The target was a DUF721 domain-containing protein from the bacterial candidate phyla, and the sequence used may represent just one domain of it. The binding site centered on a helical stretch, flanked by strand residues and the flexible-looking C-terminal tail. The binder was a nanobody (VHH). Every structure and every verdict on binding here came from computation rather than experiment.

Target sequence: MNERMKNWQVVEKWAEIVGDRIAEHTRATGVDSKNLFVEVDNPMWQSQLFLMKESIIKKIKKYSVNIKDIKFHIASSSRSSEEHV

Starting nanobody: QVKLQESGGGLVQPGESLTLSCAVSVRVSDIYLLGWYRQAPGKQREMVASINSEGLTGYLDSVKGRFTVSRDNTKNTVKLQMNSLKPEDTAIYYCNAIRQVGRKYYIYWGQGTQVTVSS

Numbering runs sequentially along each chain, without an antibody numbering scheme. In the starting model, the target's helical stretch presented P43, M44, F50 and L51 among polar neighbors such as S47 and Q48. The nanobody met it with Y32 and L33 from CDR1, S50 and N52 from CDR2, I98, Y105 and I107 from CDR3, and M47 from the framework. CDR3 also reached the target's tail at E82, E83 and H84. All mutations were in the nanobody, and each variant was built on and compared with the best design so far, the baseline.

In the L33N+Y106H variant, predicted recognition of the target was about equal to that of the baseline. Binder L33 had rested on target S47, whereas the asparagine only grazed S47 and L51. In CDR3, Y106 had lain against target E83 and H84, and the histidine instead hydrogen-bonded to E82 and H84. New backbone hydrogen bonds formed with the tail, and binder L56 met target L51, but binder S50 lost its hydrogen bond to target S47. Gains and losses may have canceled, and neither mutation was kept.

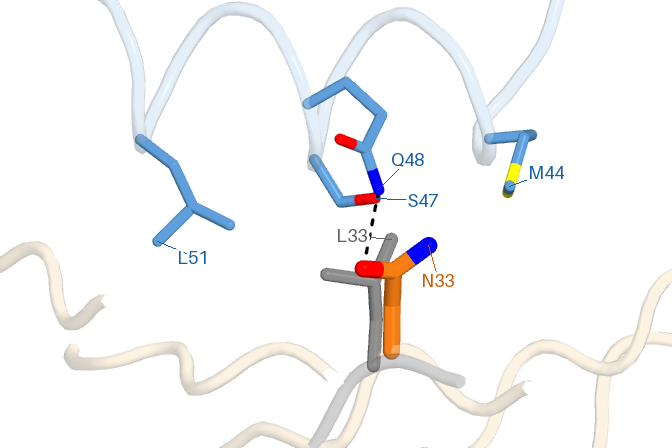
L33N beside target M44, S47, Q48 and L51, with the old side chain in gray, the new one in orange and target residues in blue, as in all the close-ups. Only one of the repeated predictions is pictured each time, with dashes for its possible hydrogen bonds; the text counts only contacts that most of the models share.

The I107V variant was predicted to engage the target about as strongly as the baseline did. Valine is one methylene shorter than isoleucine, and it sat against the ring of target P43 just as I107 had. The extra carbon seemed dispensable in this setting, and the starting design remained the baseline.

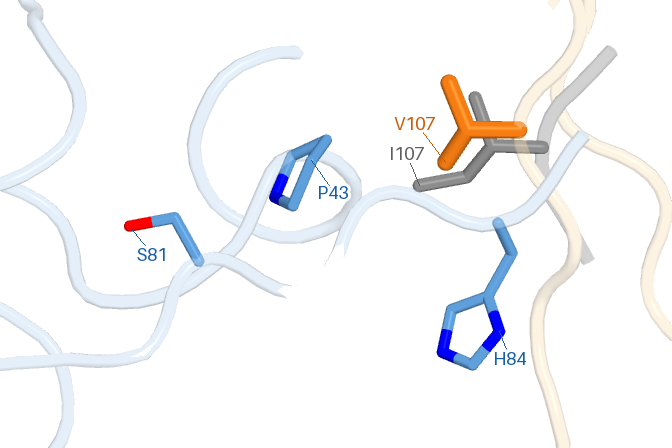
I107V with target P43, S81 and H84.

The predicted effect of L33F+Y59S was that binding got neither stronger nor weaker. The phenylalanine spread beyond target S47 to cover M44, Q48 and L51, while binder Y32 and S50 lost their hydrogen bonds to target Q48 and S47. In CDR2, S59 kept the hydrogen bond that Y59 had made to target K53, unsurprisingly for a bond made through the backbone. Broader coverage at position 33 brought no net gain in this pairing, which was set aside.

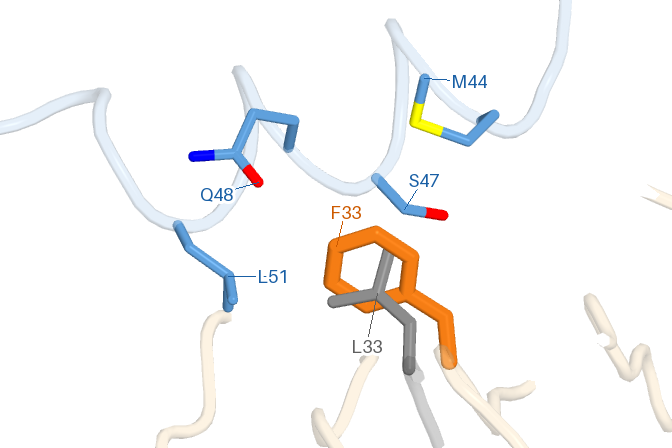
L33F with target M44, S47, Q48 and L51.

With L33Y+L56K adopted, the target was expected to be held more tightly, and this variant became the baseline. Like phenylalanine, the tyrosine lay across target M44, S47, Q48 and L51, and the same hydrogen bonds from binder Y32 and S50 were lost. In CDR2, L56 had scarcely reached target L51, but K56 leaned on it, presumably through the aliphatic part of its side chain. An aromatic ring with a polar tip plausibly suited this partly hydrophobic, partly polar surface. Since the mutations arrived together, however, the gain could not be assigned to either.

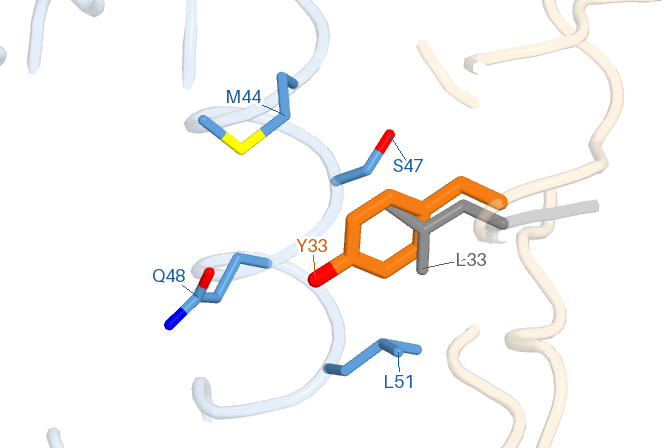
L33Y with target M44, S47, Q48 and L51.

For predicted binding to the target, Y33D was harmful. The aspartate hydrogen-bonded to target S47 but gave up the tyrosine's contacts with M44, Q48 and L51. A new salt bridge between binder E46 and target K71, along with new contacts from binder I107 to the tail, did not make up the difference. A short, charged side chain was probably a poor exchange for a ring that covered hydrophobic surface, and Y33 stayed.

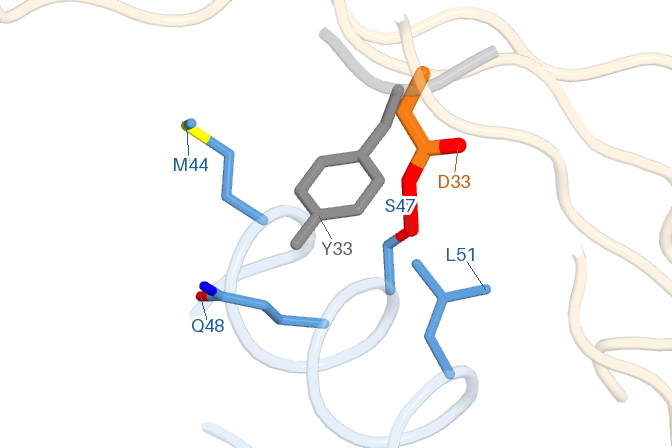
Y33D with target M44, S47, Q48 and L51.

The K104W+Y105T variant showed sharply reduced predicted binding, and the nanobody could no longer be placed on the target with confidence. In the baseline's CDR3, K104 had no consistent partner, while Y105 lay against target N42, M44 and S80. Losing that ring may have weakened the hold on M44, or the bulky tryptophan may have disturbed the loop. The two explanations could not be separated, and both mutations were dropped.

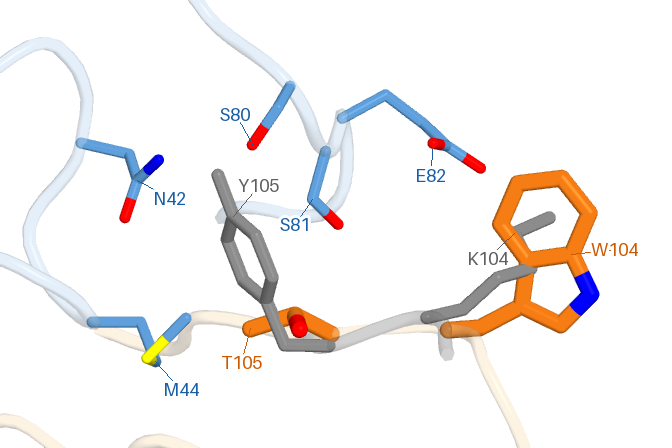
K104W+Y105T, laid onto the earlier design's pose, with target N42, M44, S80, S81 and E82.

In the Y33R variant, modelled recognition of the target was far poorer than in the baseline, and no reliable binding mode emerged. Arginine is long enough to span the patch that Y33 covered, but target M44, S47, Q48 and L51 offered no negative charge to pair with it. As with aspartate, an uncompensated charge in the middle of the interface was a likely liability, so the tyrosine was retained.

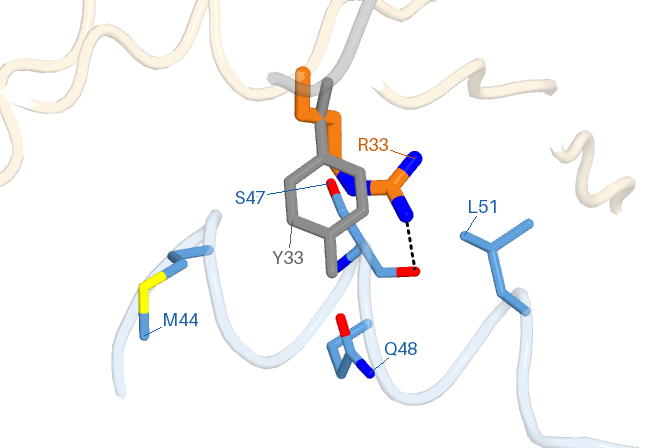
Y33R with target M44, S47, Q48 and L51.

The G58W+I107T variant was computed to engage the target far less strongly than the baseline did. It too lacked a trustworthy model of the complex and was discarded. Binder G58, in CDR2, had only brushed target F50 and L51, while I107 had contacted target P43 and H84 and made a backbone hydrogen bond with E83. Tryptophan could have crowded the helix, and threonine put a hydroxyl where a nonpolar side chain had met the proline. This variant alone could not say which mattered.

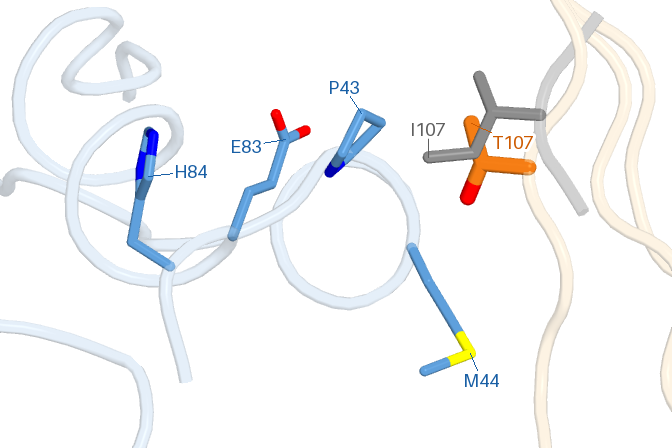
I107T with target P43, M44, E83 and H84.

The expected effect of K104R was little or no change in binding. Where the lysine had found no lasting partner, the arginine lay against target E83 and formed a salt bridge with it. An ion pair with an exposed tail may be worth little, since water already solvates both charges well. The baseline kept its lysine.

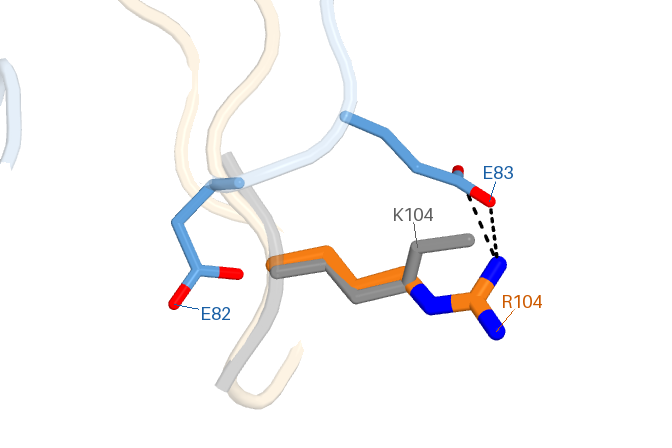
K104R with target E82 and E83, the old binder laid onto the new pose.

On adopting S50L, the nanobody was predicted to hold the target more tightly, and the mutation was carried forward. Binder S50, in CDR2, had already lost its hydrogen bond to target S47 and was contacting only target F50. The leucine reached S47, F50 and L51 together. Most likely it filled spare room against the helix, replacing an underused hydroxyl with a nonpolar surface suited to the target's phenylalanine and leucine.

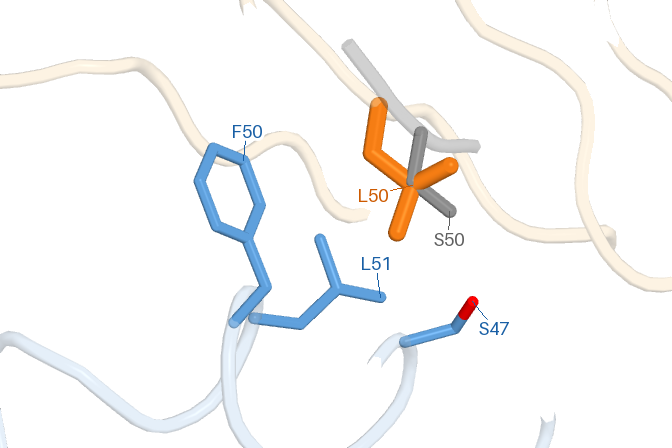
S50L with target S47, F50 and L51.

For modelled binding to the target, R103G was essentially inconsequential. Neither the arginine nor the glycine at this CDR3 position made a persistent contact with the target. Nearby, binder Y105 gained a hydrogen bond to target S80 and Y106 settled against target H84, but these adjustments along the tail brought no clear advantage. The baseline was unchanged.

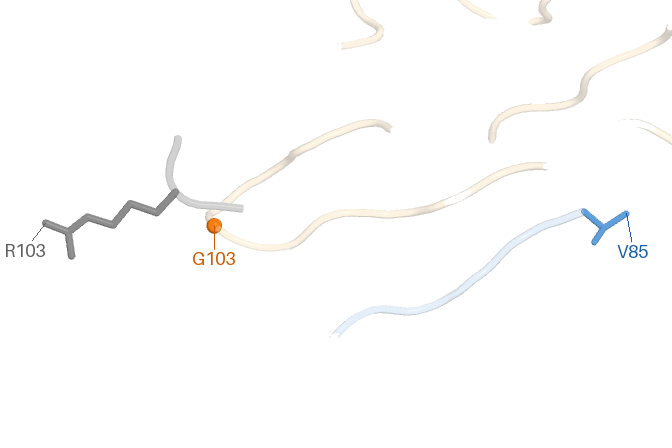
R103G with target V85.

The Y33L+R103G variant showed greatly reduced predicted binding and was not kept. Restoring the original leucine shrank the footprint of position 33 from target M44, S47, Q48 and L51 to S47 alone, while G103 again had no stable partner. Binder Y32 regained its contacts with target M44 and Q48, but binder I98 and Y105 came away from target P43. Because R103G alone had been neutral on this same baseline, the loss pointed to Y33L, and so to the value of the tyrosine's broad coverage.

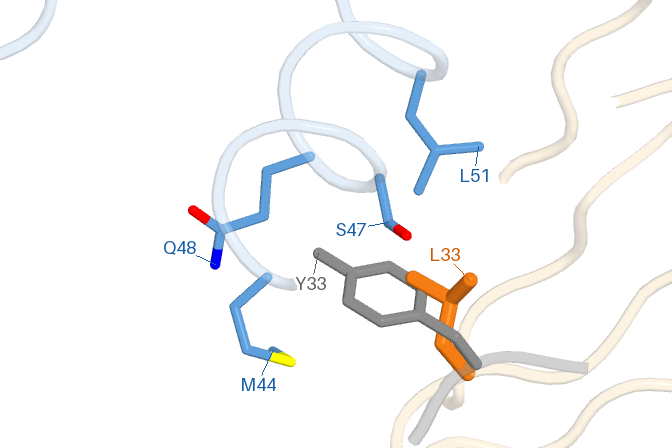
Y33L with target M44, S47, Q48 and L51.

When I107V was tried again, now alongside Y33, L50 and K56, predicted recognition of the target improved over the baseline, and the valine was kept. Both isoleucine and valine rested on target P43, so the contacts did not explain the gain. The same mutation had been neutral in the starting design, which suggested that its value depended on the rest of the interface.

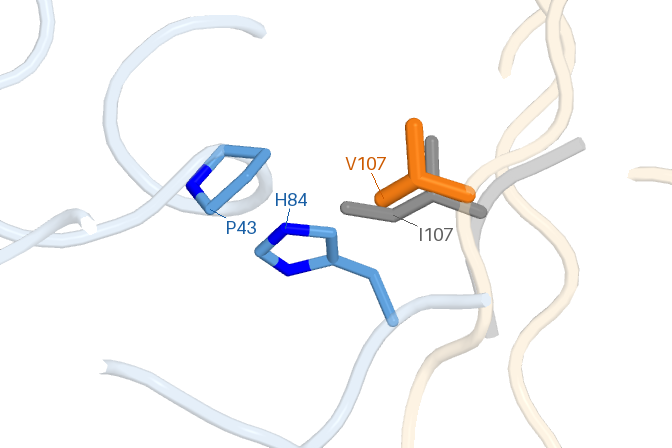
I107V with target P43 and H84.

The Y33E+Y105T variant was predicted to engage the target much less strongly than the baseline did. The glutamate behaved like the earlier aspartate, hydrogen-bonding to target S47 while abandoning M44 and L51, and binder L50 also lost touch with target L51. T105 still contacted target P43, M44 and S81, exchanging the tyrosine's hydrogen bond to S81 for a backbone one with E82. The history of position 33 made the glutamate a natural suspect, though the threonine could have contributed. Neither was retained.

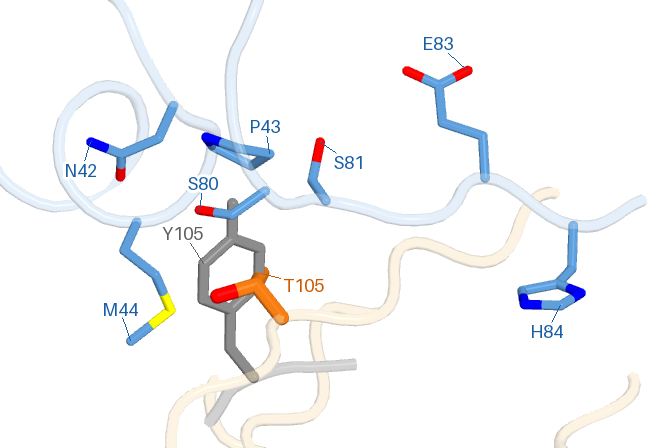
Y105T with target N42, P43, M44, S80, S81, E83 and H84.

The effect of L50F was much weaker predicted binding, with no dependable placement of the nanobody on the target. Binder L50 had fitted against target S47, F50 and L51, and a phenylalanine there would have been just as nonpolar but larger and more rigid. Taken with the gain from serine to leucine, this suggested a space of limited size that leucine already filled well. L50 stayed.

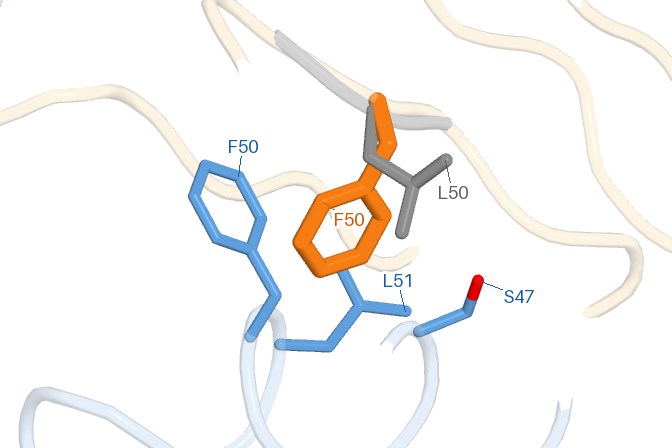
Binder L50F, laid onto the earlier design's pose, with target S47, F50 and L51.

With G58W in place, the target was expected to be held far more weakly, and again the complex could not be modelled convincingly. The glycine's light contact with target F50 and L51 probably reflected a close approach with no room for an indole ring, although the backbone might also have needed glycine. G58W could therefore have accounted for the earlier result with I107T, leaving the threonine's own effect unknown. The glycine was retained.

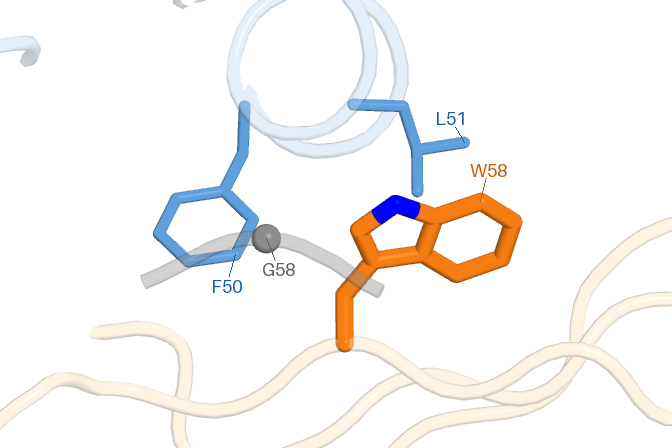
G58W with target F50 and L51.

For computed binding to the target, I98S was detrimental. Binder I98, in CDR3, had pressed against target P43 and M44, whereas the serine only skimmed M44 and S47. Binder Y33 picked up a contact with target Q48, but that did not compensate. The proline and methionine apparently needed a nonpolar partner with more reach than serine, so the isoleucine remained.

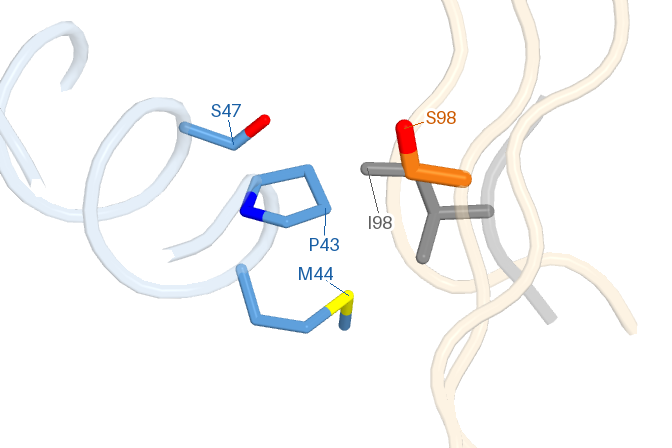
I98S with target P43, M44 and S47.

The Y105K variant showed reduced predicted binding to the target. The tyrosine had covered target P43 and M44 and hydrogen-bonded to S81, and the lysine preserved only the M44 contact. Its flexible chain presumably could not replace a flat ring against the proline, and it formed no salt bridge with the tail's glutamates. Y105 was kept.

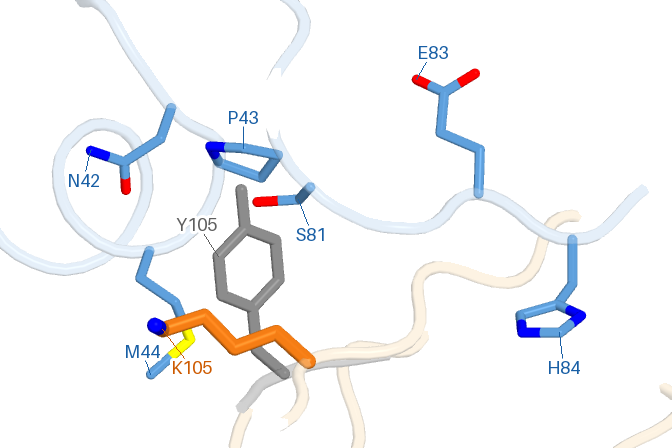
Y105K with target N42, P43, M44, S81, E83 and H84.

In the Y33W variant, predicted recognition of the target was far poorer than in the baseline. The tryptophan kept the tyrosine's contacts with target M44, S47 and L51 and added Q48, so lost coverage was not the explanation. Elsewhere, binder N52 left target L51 and Y108 left target V85, while Y106 and W109 made new contacts with the tail. The larger ring may have shifted the nanobody out of its best fit, though the contacts did not clearly account for so large a drop. The tyrosine stayed.

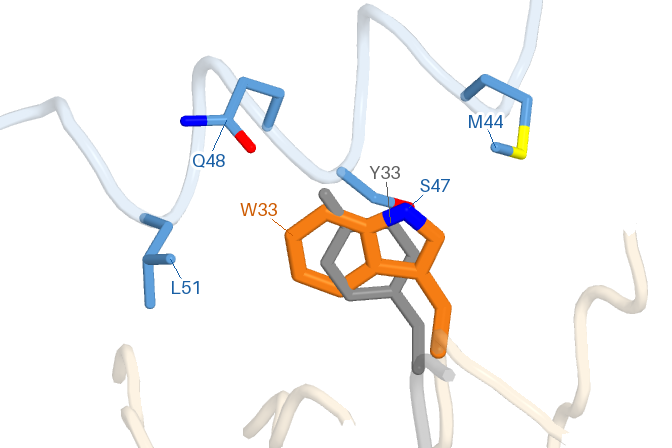
Y33W with target M44, S47, Q48 and L51.

The best design overall carried L33Y+S50L+L56K+I107V. Its predicted binding was far better than that of the starting nanobody, and its interface was modelled with confidence.

Final nanobody: QVKLQESGGGLVQPGESLTLSCAVSVRVSDIYYLGWYRQAPGKQREMVALINSEGKTGYLDSVKGRFTVSRDNTKNTVKLQMNSLKPEDTAIYYCNAIRQVGRKYYVYWGQGTQVTVSS

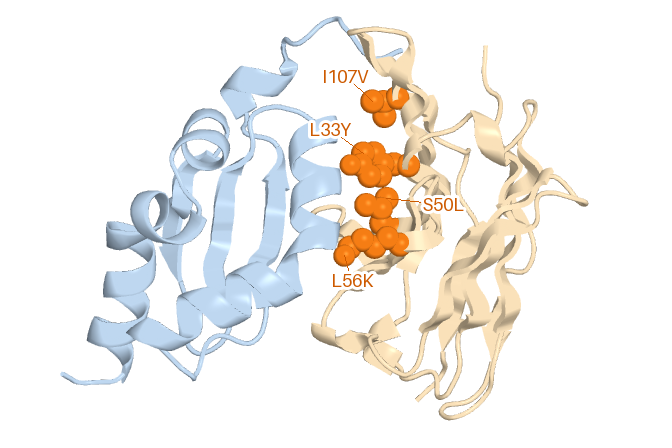
The whole final complex, with the target in pale blue, the binder in pale orange and the side chains that differ from the start as orange spheres.

What the predictions favored was closely fitted, largely nonpolar coverage of the target's helical stretch. Over target M44, S47 and L51, binder position 33 did best as tyrosine, with leucine, tryptophan and charged residues all faring worse. Against target F50 and L51, they favored leucine at binder position 50, between a serine that seemed too small and a phenylalanine that seemed too large, and glycine over tryptophan at 58. Target P43 and M44 were best served by a hydrophobic I98, an aromatic Y105 and a compact V107 on the binder. Binder K56 also lay on target L51, though its contribution was never isolated.

Around this core, the final model had salt bridges from binder E46 and K64 to target K71 and E54, and backbone hydrogen bonds from binder Y59 and D61 to target K53 and D69. The value of these was not tested directly. Binder positions 103 and 104 tolerated glycine and arginine, respectively, and extra polar contacts with the target's tail brought no clear reward. Above all, the predictions argued against putting charge at position 33, trimming the side chains over target P43 and M44, or forcing oversized rings against the helix.